The target is UPF0178 protein NCTC11091_01538 from Moraxella atlantae, and the sequence used here may represent a single domain of it.

Target sequence: MRQSPITLWIDADACPVVVRKLVLKQAERTATSTIFVANHALPLPRLPMVQQVTVTAGFDQADDYIAAHVSTGDIVVTADIVLADTVISQGARVVTPHGKIYDASNIKPALNARDLMDTLRGTGVLGGGQKTNGRNAQPQQAAYNNQHKQAFANVLNAWLNAAKSTY

The binder is a minibinder of 81 residues, starting from this sequence: SDEVVEVVTVRLPGEGENVAIYFYKSGNFKVELLKYPKSDLELFTAVAFTLRERKKLSWERVEEIFWSLADIVVDYVAKNQ

Folding the sequences together gives this model.
């Protein structure tokens, strides 16, 4: 079976099960090399284009692995804005599990918004409390819905279809 | 069906209305960027203050609305570069 020339990287710790199922379906349909990176074993089917990399549990281990191995033109699925910034600088394309696309034109404002929310939550300006989070303060963790699923599927399908095309 | 029950607007000093937040009977909300602010930091701060201190919304609710505004601002910047 002819493989797509790009690799699809999955930051699996950030992905709902429904996203994992969508990725597996599309990876098989397009014969796209797909690597799930997690700090624990995942129940993945045995498909020739699908691999799992288990990294040591610890700070940023999955992010470091993806950043060290991604190539220009690859697709990364992650909700981590810092990882997104890193891999965009290496020529990768980024979509979140909720269907948000990050690229060079919008990644810096996204980083700024993340930093500002952390500041506002952690300061006494609003009668708030202590600083309570870091990179994990992403709104997409609230409720995953069919709109998010469809948005993600649309992006992934379009990007994988385009990667299969020679011209 | 789903009706608007309140509209909250936020404006920075010396500017027109920058943001409108629509609250619906269902508990849903919608955020609209009316005018791009001179300072993102000041706008987000003013929005968080209005929602938290004046409207007494929970932090969870303020965060939902904040991230909705942040997505809009990020998309606006991307389109206008």
């Amino acid at each position: 079976m002819r493989q797509s020339p790009i690799t699809l990287w999955i930051d699996a710790d950030a992905c709902p099960v429904v996203v994992r199922k969508l990725v597996l379906k599309q990876a098989e349909r397009t014969a796209t090399s797909t690597i799930f990176v997690a700090n624990h074993a995942l129940p993945l089917p045995r498909l020739p284009m699908v691999q799992q990399v288990t990294v040591t549990a610890g700070f940023d281990q999955a992010d470091d692995y993806i950043a060290a191995h991604v190539s220009t033109g690859d697709i990364v699925v992650t909700a981590d804005i810092v990882l997104a910034d890193t891999v965009i600088s290496q020529g990768a394309r980024v979509v979140t599990p909720h269907g948000k696309i990050y690229d060079a034109s919008n990644i810096k404002p996204a980083l700024n918004a993340r930093d500002l929310m952390d500041t506002l939550r952690g300061t006494g300006v609003l009668g708030g409390g202590q600083k309570t989070n870091g990179r994990n303060a992403q709104p997409q963790q609230a409720a995953y819905n069919n709109q998010h699923k469809q948005a993600f599927a649309n992006v992934l399908n379009a990007w994988l279809n385009a990667a299969k095309s020679t011209y | 069906s789903d009706e608007v029950v309140e509209v909250v607007t936020v404006r920075l000093p010396g500017e027109g209305e920058n943001v409108a937040i629509y609250f619906y009977k269902s508990g849903n909300f919608k955020v609209e960027l009316l005018k791009y602010p001179k300072s993102d930091l000041e706008l987000f701060t003013a929005v968080a203050f209005t929602l938290r201190e004046r409207k007494k919304l929970s932090w969870e609710r303020v965060e939902e609305i904040f991230w909705s505004l942040a997505d809009i601002v990020v998309d606006y910047v991307a389109k206008n570069q």

The site on the target comprises a helical stretch from P109 to R121, the nearby I81, and loops that include K100, N106, V125 to G127 and A137 to A142. The binder faces it with two helices. All structures and binding outcomes described here come from computation, and none has been measured. Each variant is made from, and compared with, the best design so far, called the reference.

The edit V74→I, in the binder's second helix, replaces a valine that rests against target N106, P109 and A110. It is predicted to be helpful and enters the reference. Isoleucine keeps the same partners, while binder W67 gains a contact with target I81. The extra carbon probably fills the space at the start of the target helix more completely.

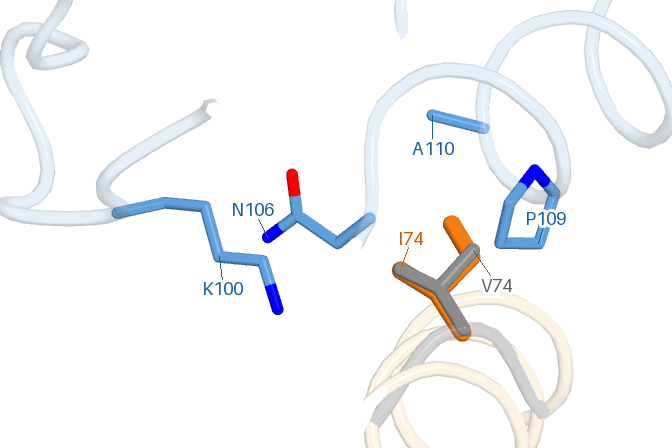
V74→I beside target K100, N106, P109 and A110, with the old side chain in gray, the new one in orange and target residues in blue. Throughout, dashed lines are the polar contacts of just the one model drawn; the discussion ignores those that don't recur across predictions.

One turn along, V77→M alters a binder residue that lies on target P109. This variant is predicted to be harmful, so valine stays. Methionine still meets P109, and binder D71 gains a hydrogen bond to target Q141, but binder A78 leaves target N106. A long, flexible side chain may unsettle this end of the helix.

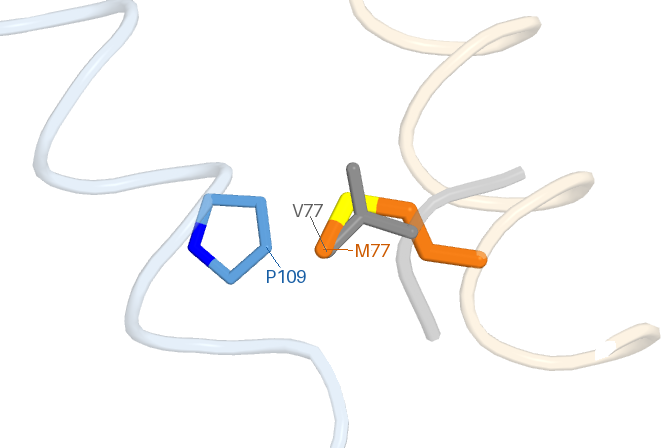
V77→M next to target P109.

Near the other end of the helix, W59→V replaces a tryptophan that spans target M117, R121, L126 and G129. The edit is predicted to be very helpful and is carried forward. Valine touches only L126, and binder A48 loses its packing against that same leucine. The contacts alone do not explain the gain, though the bulky indole may have kept the binder from settling against the target loop.

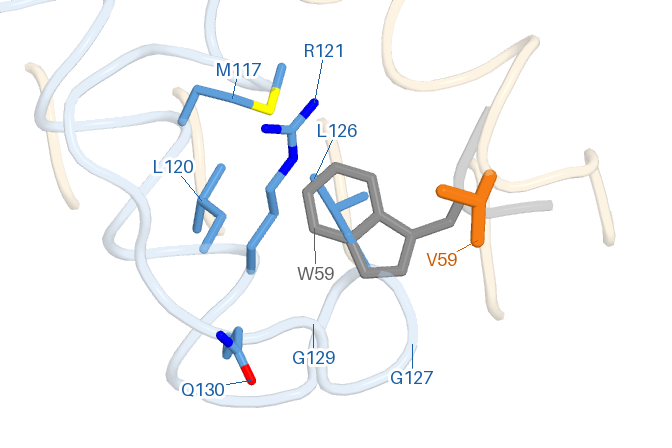
W59→V among target M117, L120, R121, L126, G127, G129 and Q130.

In the binder's first helix, D40→W/A48→F changes two residues that only graze the target, D40 at L116 and A48 at L120, V125 and L126. Together the edits are predicted to be very harmful, and neither is kept. W40 remains at the margin, F48 lies against target L120, and binder V62 loses target L126. Crowding by the added rings is plausible, but the loss cannot be assigned to either one.

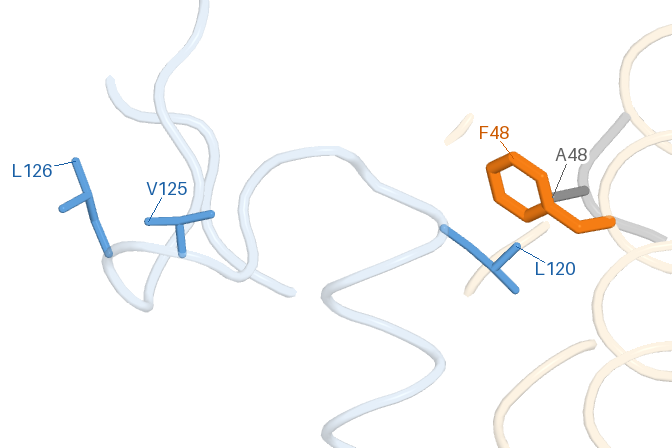
A48→F with target L120, V125 and L126.

R52→L, also in the first helix, removes an arginine that brushes target V125, L126 and G127. The change is predicted to be harmful and is set aside. Leucine does pack against L126, but the binder shifts: its L41 and F44 leave target L116 for N112 and P109 respectively, its D40 reaches P109, and its T45 loses target L120. The local hydrophobic gain seems to cost the first helix its seating.

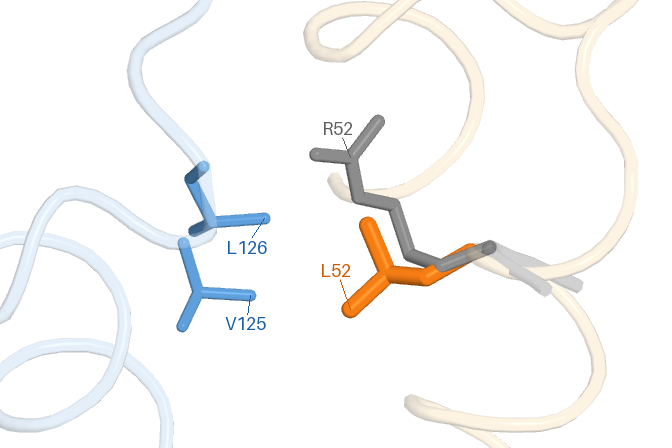
R52→L near target V125 and L126, with the old binder superposed on the new pose.

The variant W67→E exchanges a second-helix tryptophan that contacts target I81, A113, R114, M117 and the loop from Q138 to Q140. It is predicted to be very harmful, and the reference stands. Glutamate scarcely reaches target Q140 and A142, and packing rearranges along both binder helices. A small, charged group presumably cannot replace a broad ring lying between the target's helix and loop.

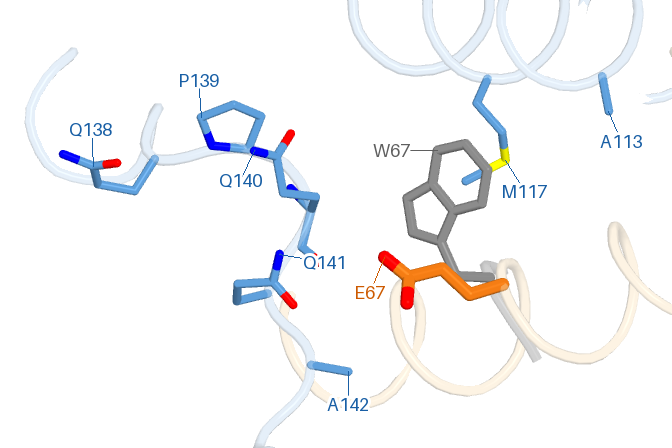
W67→E with target A113, M117 and Q138 to A142.

Binder V59, whose partner is target L126, is lengthened in V59→M. This edit is predicted to be harmful, leaving valine in place. Methionine keeps L126 and extends to target G127. Since both tryptophan and methionine touch more of the target yet fare worse than valine, the position appears to suit a compact side chain.

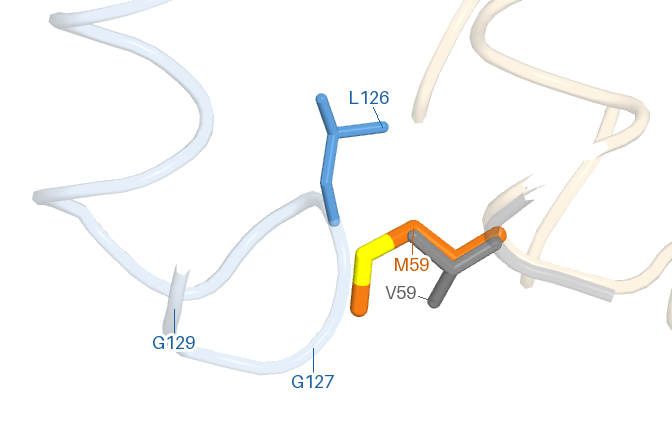
V59→M beside target L126, G127 and G129.

L41→V shortens a first-helix leucine that sits against target L116. The variant is predicted to be harmful and is dropped. Valine still touches L116, but binder T45 parts from target L120. The shorter reach of valine, or its lower helix propensity, may account for the difference.

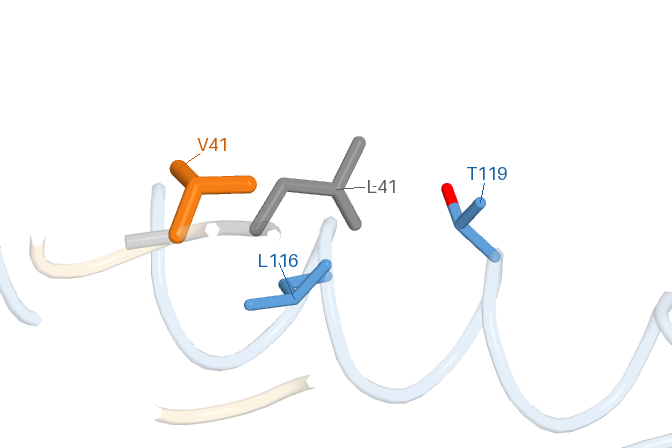
L41→V with target L116 and T119.

A48→Q/F66→Q places a glutamine in each binder helix, where A48 lies just within reach of target L120, V125 and L126, and F66 covers target L116, M117 and L120. The pair is predicted to be harmless, with no real gain, so the reference is unchanged. Q48 packs against V125 and L126 and forms a hydrogen bond to the V125 backbone, while Q66 retains only M117. Binder F44 picks up target M117 and L120, although binder T45, V62 and E63 lose packing. These gains and losses may cancel.

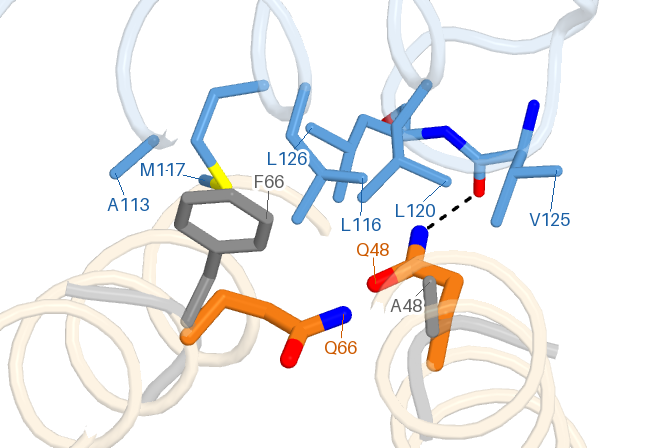
A48→Q/F66→Q amid target A113, L116, M117, L120, V125 and L126.

On the binder's third strand, F29→L replaces a phenylalanine that touches target A142. The substitution is predicted to be very harmful and is not retained. Leucine makes no lasting contact with the target, and binder T45 loses target L120. These changes seem small for such a penalty, which suggests that the ring may also support the binder's own structure.

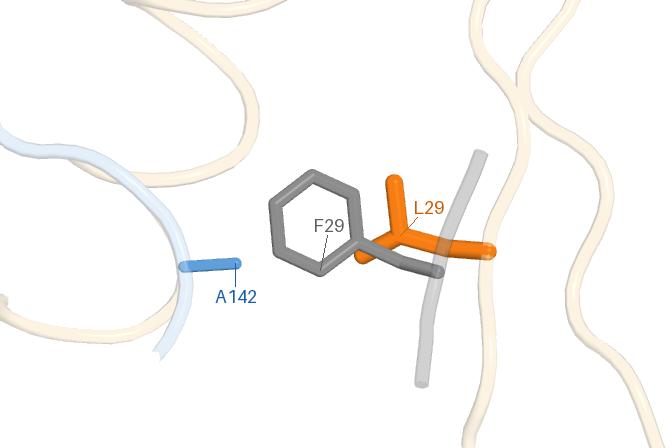
F29→L near target A142.

F29→Y instead adds a hydroxyl to the ring that meets target A142. This edit is predicted to be harmless, leaving the design about level, and the reference keeps phenylalanine. Tyrosine also lacks a persistent target contact, so losing A142 is unlikely to explain the leucine result. An aromatic ring packed within the binder is the more probable requirement.

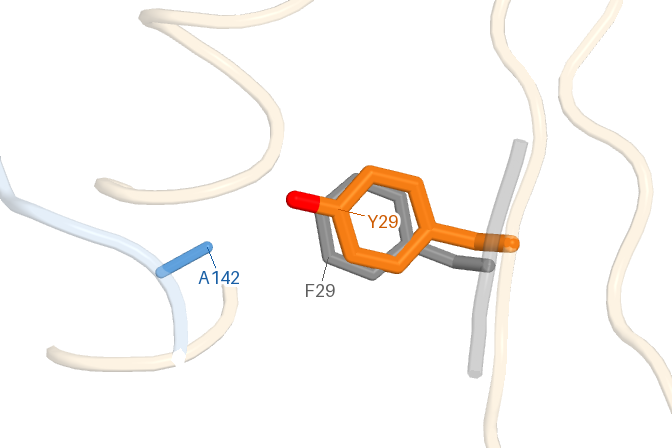
F29→Y near target A142.

In D40→L/F66→L, leucines replace the binder aspartate that skims target L116 and the phenylalanine that lies on target L116, M117 and L120. The combination is predicted to be helpful and becomes the reference. L40 remains peripheral and L66 contacts only M117. Binder L41, F44 and A48 gain target T119, M117 and V125 respectively, while binder T45 and E63 lose packing on target L120 and M117. A smaller residue at 66 may let the first helix settle differently, or removing the charge at 40 may help, but no variant separates the two.

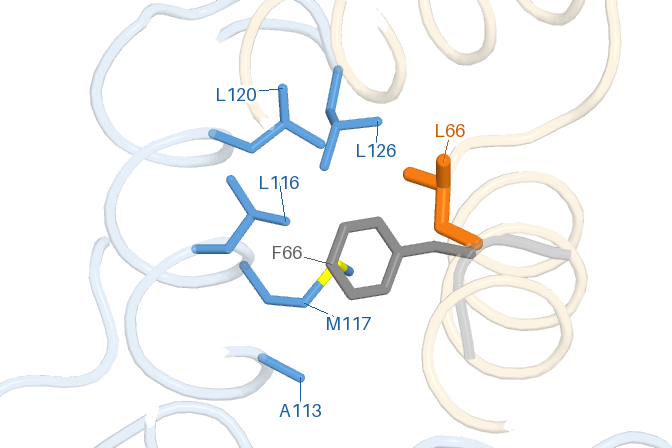
F66→L with target A113, L116, M117, L120 and L126.

I74→D puts a carboxylate where the binder's isoleucine now contacts target P109, A110 and A113. The edit is predicted to be very harmful and is discarded. The binder can no longer be placed reliably on the target, so its contacts cannot be described. The likely cause is the cost of burying a charge against proline and alanines.

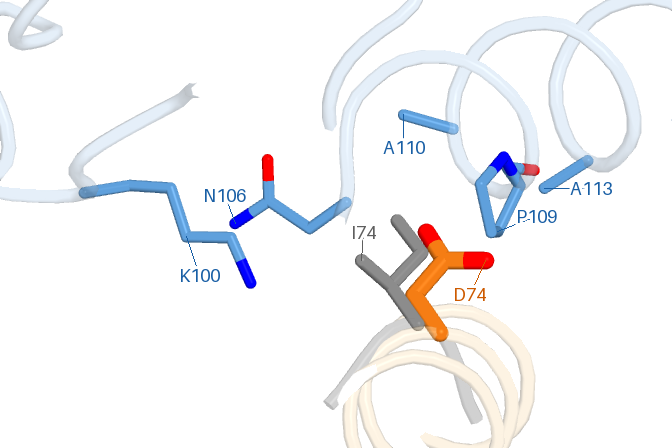
I74→D with target K100, N106, P109, A110 and A113.

I74→L offers the same target patch, P109, A110 and A113, an isomer of the isoleucine. It too is predicted to be very harmful, and isoleucine remains. Leucine holds only P109, and binder E64, W67 and A78 lose target A142, I81 and N106 respectively. Hydrophobicity alone appears insufficient: the β-branched shape shared by valine and isoleucine probably helps to position the whole helix.

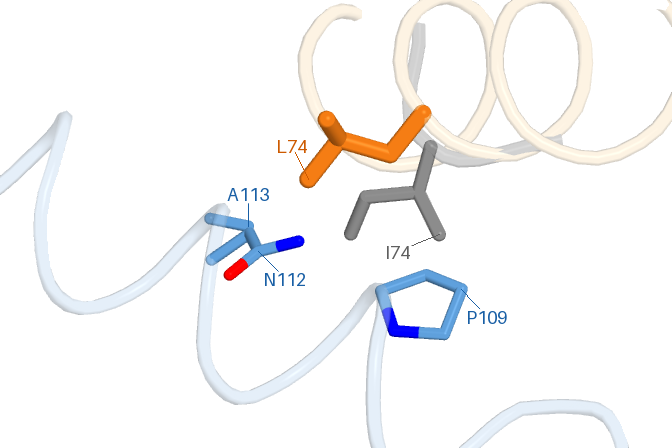
I74→L beside target P109, N112 and A113, with the old binder superposed on the new pose.

W67→E is now made in the reference carrying L40 and L66, where the tryptophan contacts target I81, A113, R114, M117 and Q138 to Q140, and forms a hydrogen bond to the Q138 backbone. Here the edit is predicted to be harmful, and it is not adopted. Glutamate forms a salt bridge with target R121. This may explain why the penalty is milder than before, but it does not appear to repay the lost packing.

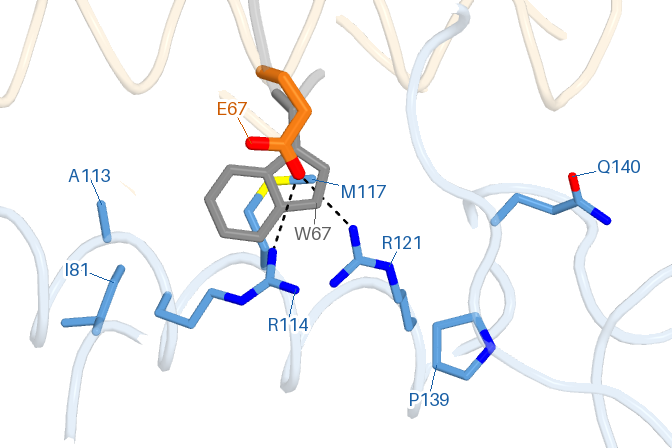
W67→E with target I81, A113, R114, M117, R121, P139 and Q140.

D75→W replaces a second-helix aspartate that forms a salt bridge with target K100. The variant is predicted to be harmful, so aspartate is retained. Tryptophan finds no stable partner on the target, and binder D71 pairs with K100 instead. The substitute bridge may be less favorable, and the ring apparently offers nothing in return.

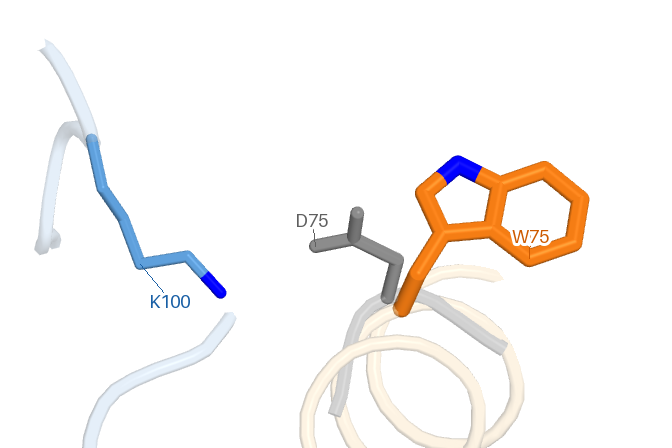
D75→W next to target K100.

The best design overall carries D40→L/W59→V/F66→L/V74→I. It is predicted to bind far better than the starting design, and its interface is modelled with confidence.

Final sequence: SDEVVEVVTVRLPGEGENVAIYFYKSGNFKVELLKYPKSLLELFTAVAFTLRERKKLSVERVEEILWSLADIVIDYVAKNQ

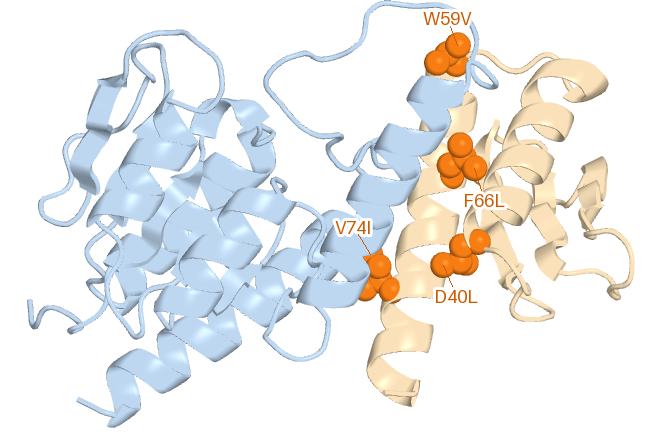
The final complex, with the target in pale blue, the binder in pale orange and the side chains changed by D40→L/W59→V/F66→L/V74→I as orange spheres.

Against this target, the predictions favor a binder whose second helix presents closely fitted hydrophobic side chains. They favor tryptophan at 67, between target M117 and the loop around P139, and isoleucine at 74, against target P109, A110 and A113. Compact valines suit position 59, beside target L126, and position 77, beside target P109. Acidic residues flank this surface, with binder D75 paired to target K100 and binder E63, which no variant alters, paired to target R121.

In the first helix, leucine is preferred to valine at 41, where it joins binder F44 against target L116. Leucines at binder positions 40 and 66 are supported only as a pair, and position 29 appears to need an aromatic ring. The predictions argue against acidic residues at 67 or 74, leucine at 52 or 74, longer side chains at 59 or 77, tryptophan at 75, and large rings placed together at 40 and 48. Across these positions, a side chain's shape appears to matter more than how much of the target it touches.